The target is endoribonuclease YbeY from Gemmatimonadota.

Target sequence: MRRRCHGSLEAGGAKGAWLPDVGEARGRRGRWILIRVQVQVHSGAAVSETALDRAVRTVLSAEGVSEAEVSLTLLDDPAIAELHGRYLGTQAPTDVLSFALHEDGEPPLGDIYIGHETASRRAAELGVAAGEELLRLAVHGLLHILGYDHPDVGRYESPMFKRQEDLVSRILAEEEAM

Starting minibinder: QLVSEEEKKRYKRIVKGGKKSFIRQVKKSKGARGLSEEELEEIFEEFLEFRFELFQERIRRLLQ

This is the structural model for those sequences.
């Protein structure tokens, strides 16, 4: 099975199909030091670096990943719009962008950029906490790095969306127990 | 807490190895269709610079 990631996210979503991962790319030693997670948030963010770090690690563990490197950065609207336009051709703010930087059969490597201002506006529209929306976007971006995809139409019925919501529910339950 | 020189080398090495995957993803975007391989490589090099600037920003924050 082969997984495919792409960086076009949210406002238009991404189209595609799941590509299975045929390799045993996970680390053979199983040591948790083979998972590197680097999170950068601004002062006053609706979710802590620690909570985002835990969410990323929860997803990687649930997906059976024993070796990976993931960075996650919260950006304001101008910064993420520049990134969006520069590399994907659409100069507009968005809630999340992700880039897979590994080939099939390699340990996952990727970057997640979250537009926290757009995410907060969407959270308010949906009637959910901004912190919950940020965690959801982190899970969404990471699943794309791991090779999940969804159609633009019917995305809420896709395997990726169902997996995303299961993981988000688990993460939120873990945060509540703290 | 401090990012070592070895960690800096590791960071750059890993990102540089992802060129093929990055270019494949960019080619699928509507804004990048029709770009030459040379143009796509320029975009990747610019992305590496952007990533490195973010990495330096993180180091500066950790040192405060």
């Amino acid at each position: 099975m082969r997984r495919r990631c792409h960086g076009s996210l949210e406002a238009g979503g991404a189209k595609g199909a799941w590509l299975p991962d045929v390799g045993e790319a996970r680390g053979r030693r199983g040591r948790w030091i083979l998972i590197r997670v680097q999170v950068q948030v601004h002062s006053g963010a609706a979710v802590s670096e620690t909570a985002l770090d835990r969410a990323v690690r929860t997803v990687l563990s649930a997906e059976g990943v024993s070796e990976a490197e993931v960075s996650l950065t919260l950006l304001d609207d101008p910064a993420i719009a520049e990134l969006h336009g520069r590399y994907l051709g659409t100069q507009a703010p968005t809630d999340v962008l992700s880039f897979a930087l590994h080939e099939d059969g390699e340990p996952p490597l990727g970057d997640i950029y979250i537009g926290h201002e757009t995410a907060s506006r969407r959270a308010a529209e949906l009637g959910v906490a901004a912190g919950e929306e940020l965690l959801r976007l982190a899970v969404h971006g990471l699943l794309h790095i791991l090779g999940y995809d969804h159609p633009d139409v019917g995305r809420y019925e896709s395997p990726m969306f169902k997996r995303q919501e299961d993981l988000v529910s688990r993460i939120l339950a873990e945060e509540e127990a703290m | 807490q401090l990012v070592s020189e070895e960690e800096k080398k590791r960071y750059k090495r890993i990102v540089k190895g992802g060129k093929k995957s990055f270019i494949r993803q960019v080619k699928k975007s509507k804004g990048a269709r029709g770009l030459s391989e040379e143009e796509l490589e320029e975009i990747f090099e610019e992305f590496l610079e952007f990533r490195f600037e973010l990495f330096q920003e993180r180091i500066r924050r950790l040192l405060q």

All structures and effects on binding described here are computed predictions, not measurements.

Does mutating Gln25 to Tyr, in the binder's first helix, strengthen predicted binding?

Prediction: No, binding gets far weaker, and the starting design remains the incumbent. Gln25 lies against target Phe99 and Ala100 and hydrogen bonds to the Ala100 backbone. The variant cannot be placed reliably, perhaps because a rigid ring is too bulky to make that bond.

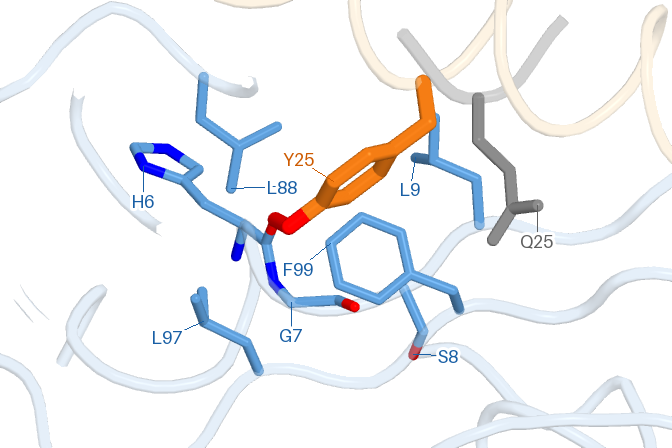
Gln25 to Tyr near target Leu88, Leu97 and Phe99, with the old side chain gray, the new one orange and target residues blue. The close-ups each come from a single predicted structure, whose polar contacts are dashed; the description keeps to bonds found in a majority of the models.

Is Glu46 to Ser, in the binder's second helix, likely to hurt the interaction?

Prediction: No, it probably stays about the same, and Glu46 is kept. A salt bridge to target Arg86 gives way to hydrogen bonds with Arg86 and Tyr87, apparently an even trade.

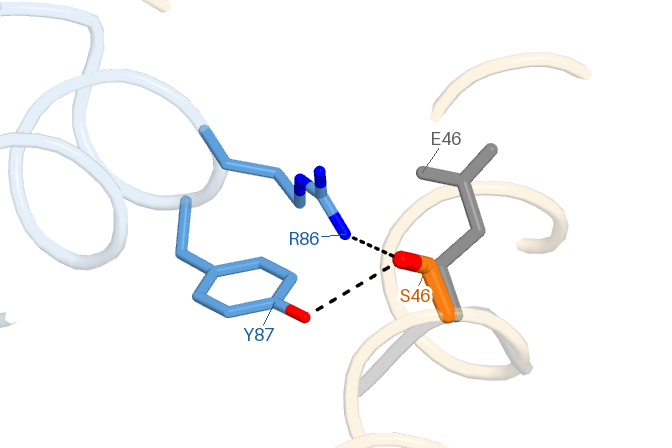
Glu46 to Ser beside target Arg86 and Tyr87.

True or false: a variant with Lys30 to Arg in the first helix and Glu57 to Gln in the second would outperform the incumbent.

Prediction: True, and both mutations are carried forward. Lys30 has no stable contact, whereas Arg30 rests on target Leu88 and Gly89. Position 57 loses a faint touch on target Gln40, and the binder shifts. Neither mutation can be credited alone.

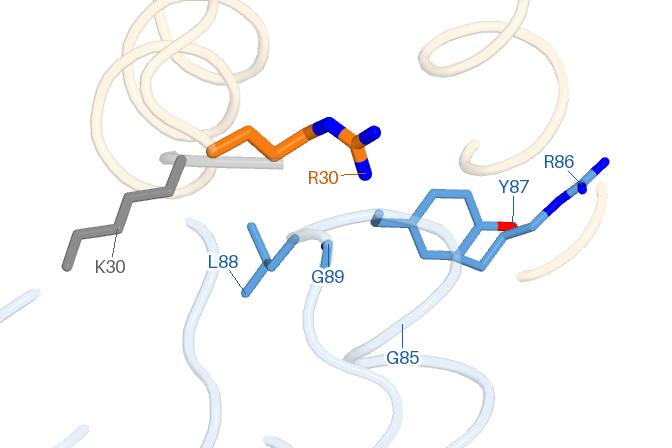
Lys30 to Arg beside target residues Gly85 through Gly89.

Does Val3 to Phe, in the binder's N-terminal loop, strengthen predicted binding?

Prediction: Yes, and this variant becomes the incumbent. Val3 holds nothing steadily, but the larger ring reaches target Lys15 and Leu19. As the pose adjusts, binder Leu2, Glu7 and Tyr11 engage the same stretch, suggesting that the ring anchors this end.

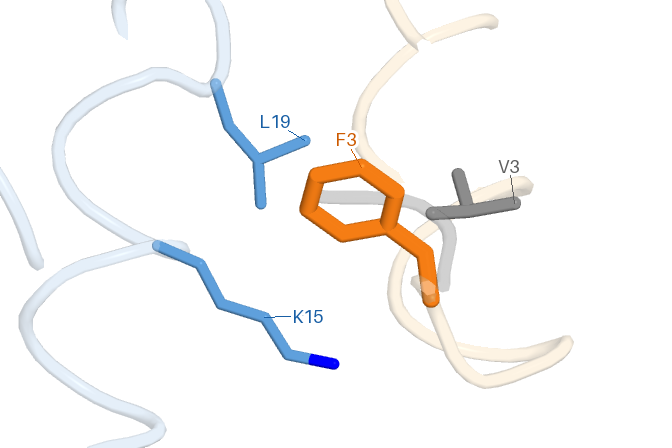
Val3 to Phe with target Lys15 and Leu19.

Would Phe55 to Glu, in the second helix, be expected to hurt the interaction?

Prediction: Yes, it likely does, so Phe55 stays. Its ring covers target Trp18 and Leu19, while Glu instead pairs with target Arg36. The binder moves, its Arg58 approaches that same positive charge, and the new contacts of Leu2, Glu7 and Tyr11 disappear. A salt bridge seems a poor substitute for hydrophobic packing here.

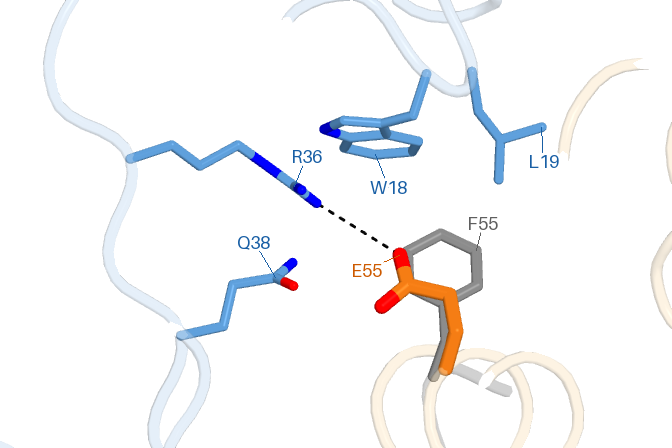
Phe55 to Glu among target Trp18, Leu19, Arg36 and Gln38.

True or false: combining Ile14 to Tyr in the first helix with Leu54 to Thr in the second would beat the incumbent.

Prediction: False, it would underperform, and neither is kept. Position 14 retains target Pro20 but exchanges Asp21 and Val22 for Leu109. Position 54 lets go of target Tyr113, and binder Arg58 loses a backbone hydrogen bond to target Gln40. Either mutation could be responsible.

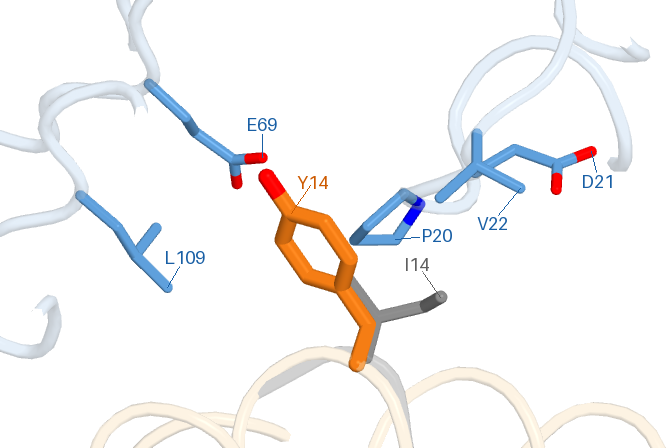
Ile14 to Tyr near target Pro20, Asp21, Val22 and Leu109.

Does Arg58 to Glu, in the second helix, improve predicted binding?

Prediction: No, binding weakens, and Arg58 remains. It lies along a target strand, against Gln38, and hydrogen bonds with Val39 and Gln40. Glu touches Gln40 but loses those bonds and sits near target Glu49, where repulsion probably adds to the cost.

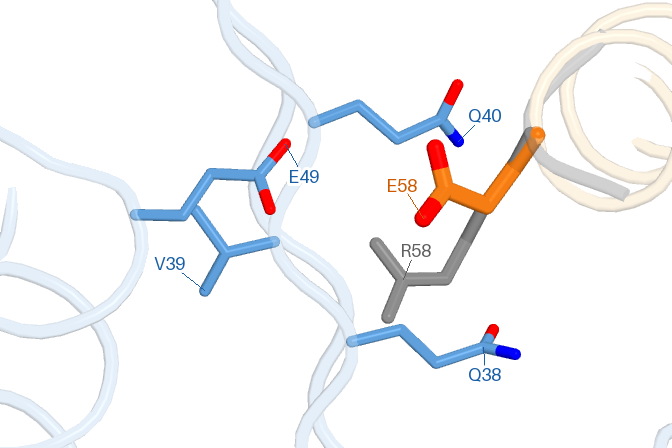
Arg58 to Glu with target Gln38, Val39, Gln40 and Glu49.

Is the interaction likely to suffer from Gly18 to Leu and Arg30 to Ile in the first helix, plus Phe55 to Leu and Arg61 to Tyr in the second?

Prediction: Yes, severely, and all are discarded. No dependable pose emerges. In the incumbent, Gly18 grazes target Leu101, Arg30 bonds to the target backbone at Gly85 and Arg86, Phe55 covers target Trp18 and Leu19, and Arg61 pairs with target Glu49. Crowding or lost contacts could each contribute.

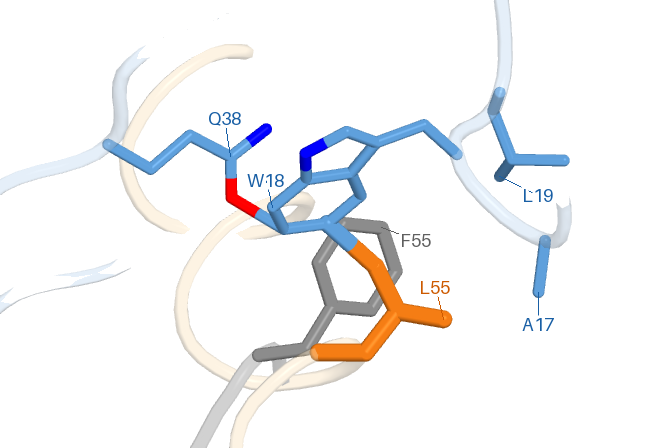
Phe55 to Leu near target Ala17, Trp18, Leu19 and Gln38.

True or false: a variant with Phe3 to Val, Lys28 to Glu, Arg30 to Lys and Gln57 to Glu would bind better than the incumbent.

Prediction: False, it would fall far short and is dropped. Three mutations undo the earlier gains: the N-terminal contacts fall away, and Lys30 only brushes target Leu88. The charge reversal at position 28, in the first helix, also breaks a salt bridge to target Asp149.

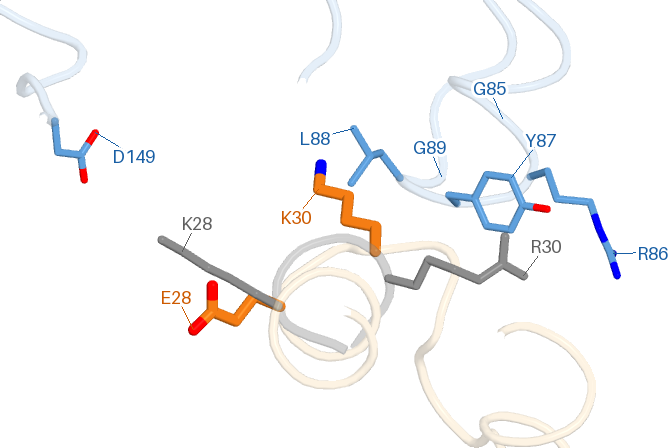
Arg30 to Lys and Lys28 to Glu, with target Gly85 through Gly89 and Asp149.

Does Arg30 to His, together with Phe47 to Met in the second helix, strengthen predicted binding?

Prediction: No, it gets much weaker, and the incumbent stands. The variant's position is uncertain. Phe47 normally nestles against target Tyr87, Phe99 and Leu101, a patch that flexible Met may fill poorly, though the shorter side chain at position 30 could also matter.

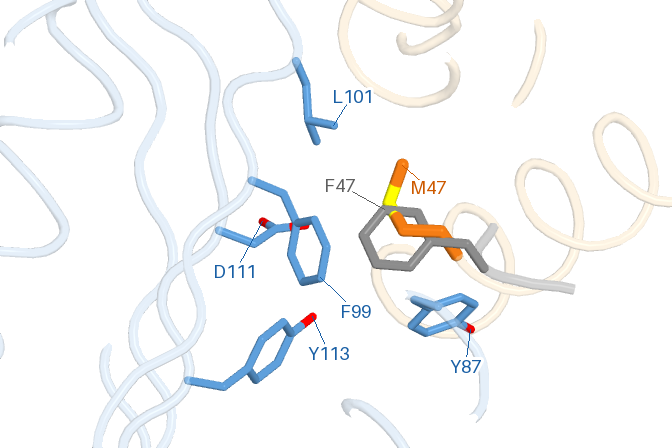
Phe47 to Met amid target Tyr87, Phe99 and Leu101.

Would Phe3 to Glu, with the first-helix mutations Val15 to Gln, Ser21 to Gly and Phe22 to Ile, likely harm the interaction?

Prediction: Yes, greatly, so none is retained. The model finds no convincing placement. The variant removes the N-terminal ring, the Ser21 hydroxyl that bonds to the target's Ala100 backbone, and the Phe22 ring on target Tyr87, Phe99 and Leu101. Val15 only skims that leucine. Their separate effects are unknown.

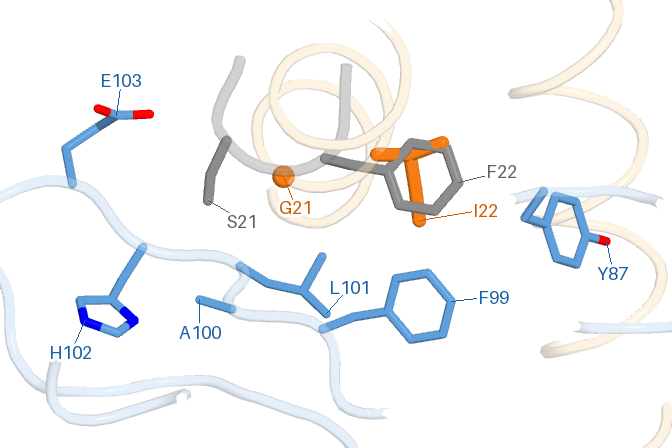
Phe22 to Ile and Ser21 to Gly, overlaid on the incumbent's pose, with target Tyr87 and Phe99 through Glu103.

True or false: Arg30 to Gln with Phe47 to Ala would outperform the incumbent.

Prediction: False, it would do far worse and is set aside. Again the pose is unresolved. Ala would probably leave a cavity against target Tyr87, Phe99 and Leu101, but the simultaneous loss of Arg30 prevents firm attribution.

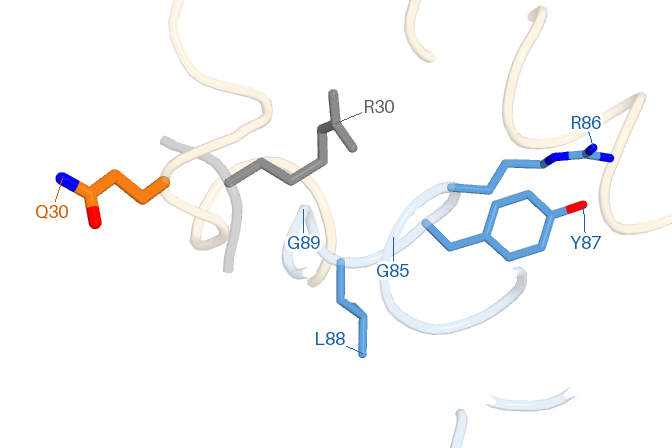
Arg30 to Gln, overlaid on the incumbent's pose, beside target Gly85 through Gly89.

Does Val15 to Phe, in the first helix, tighten predicted binding?

Prediction: No, it weakens it, and Val15 stays. A light touch on target Leu101 becomes packing against target Leu109. That looks favorable, so the contacts do not explain the decline.

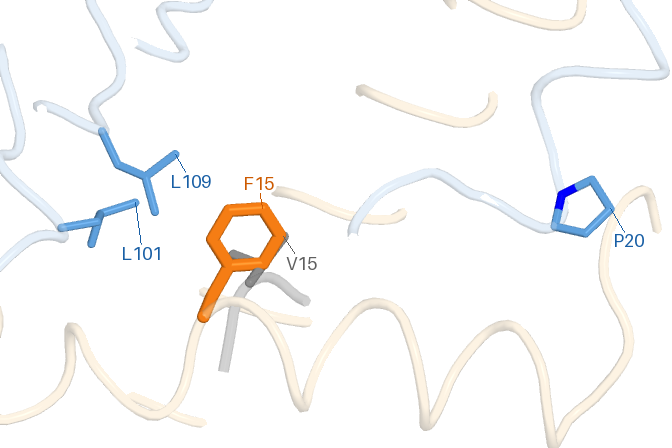
Val15 to Phe near target Pro20, Leu101 and Leu109.

Are Glu7 to Asp and Ile14 to Ser in the first helix, with Leu54 to Val and Ile59 to Val in the second, likely to hurt the interaction?

Prediction: No, together they should help, and all enter the incumbent. Position 7 releases target Lys15 and Leu19, position 14 releases target Pro20 through Val22, and position 54 trades target Tyr113 for glancing contact with Gln40 and Thr73. Val59 still meets target Trp18, and binder Lys20 gains target Glu103. These changes, mostly losses, leave the improvement unexplained.

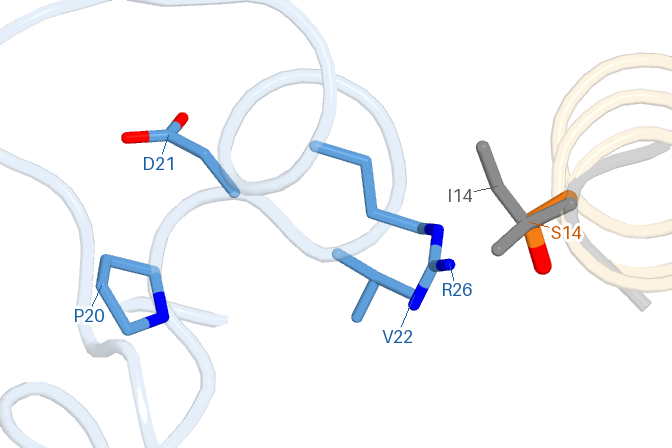
Ile14 to Ser near target Pro20, Asp21, Val22 and Arg26.

True or false: Arg30 to Asn would bind better than the incumbent.

Prediction: False, the two would roughly tie, and Arg30 is kept. Asn replaces the arginine's contacts along target Gly85 through Gly89 with a hydrogen bond to the Tyr87 backbone, while binder Phe3 and Val54 gain packing. Arginine thus seems dispensable, which points suspicion toward Phe47 in the earlier paired mutations.

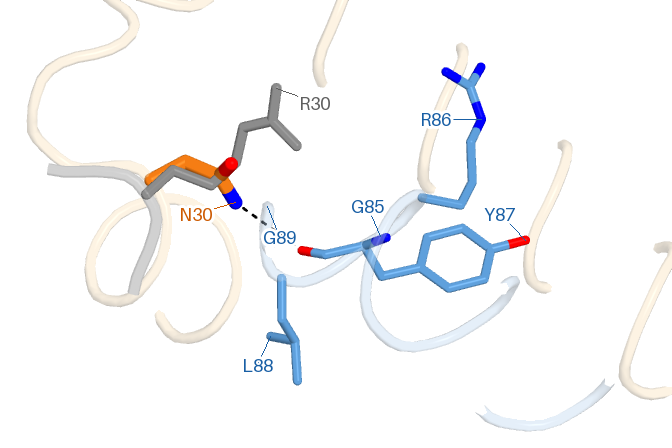
Arg30 to Asn beside target Gly85 through Gly89.

Does Ile43 to Leu, in the second helix, strengthen predicted binding?

Prediction: Yes, and the variant becomes the incumbent. Ile contacts target Tyr87, whereas Leu also reaches target Arg86. Branching farther from the backbone probably fits this surface better, and leucine generally suits helices.

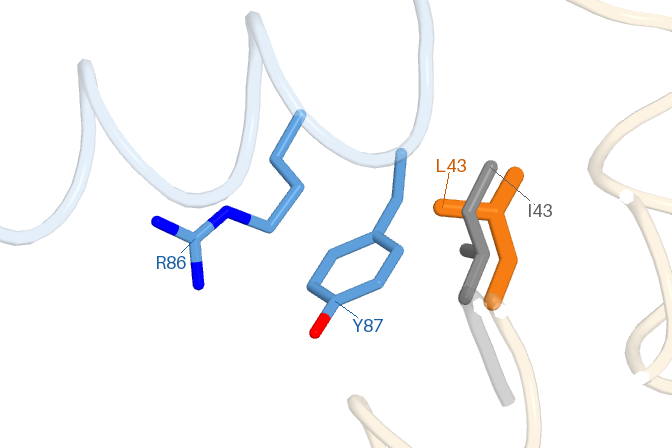
Ile43 to Leu against target Arg86 and Tyr87.

In this incumbent, is Phe55 to Glu likely to hurt the interaction?

Prediction: Yes, it likely does, and Phe55 is retained. Glu abandons target Trp18 and Leu19 for a hydrogen bond to target Gln38. The pose shifts, and binder Arg58 loses its bond to target Val39 and nears target Arg36. As before, a polar contact apparently cannot replace the ring.

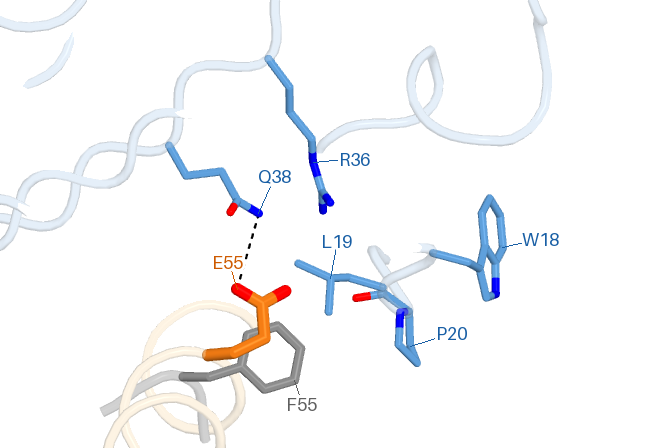
Phe55 to Glu with target Trp18, Leu19, Arg36 and Gln38.

The best design overall is the Ile43 to Leu variant, which also carries Phe3, Asp7, Ser14, Arg30, Val54, Gln57 and Val59. It is predicted to bind far better than the start, with a confidently modelled interface.

Final sequence: QLFSEEDKKRYKRSVKGGKKSFIRQVKKSRGARGLSEEELEELFEEFLEFRFEVFQQRVRRLLQ

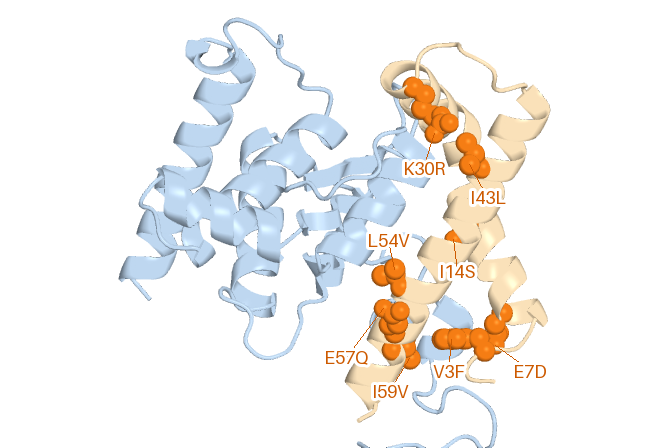
The final complex, with the target pale blue, the binder pale orange and side chains that differ from the start as orange spheres.

For this target, the predictions favor hydrophobic anchors edged by polar contacts. Binder Phe22 and Phe47 cover target Tyr87, Phe99 and Leu101, although neither was changed alone. Single mutations support aromatic rings at binder positions 3 and 55, facing the target's N-terminal stretch, and leucine at 43, against target Arg86 and Tyr87.

The favored designs keep binder Ser21, Gln25 and Arg58 hydrogen bonded to the target's backbone. Binder Arg24, Lys28, Arg51 and Arg61 offer positive charges to target Glu103, Asp149, Asp111 and Glu49, respectively. There is some latitude at binder position 30, which accepts Arg or Asn, and at 46, which accepts Glu or Ser.

The predictions argue against bulky rings at binder positions 15 and 25, against glutamate at 55 or 58, and, less directly, against giving up the rings at 22 and 47.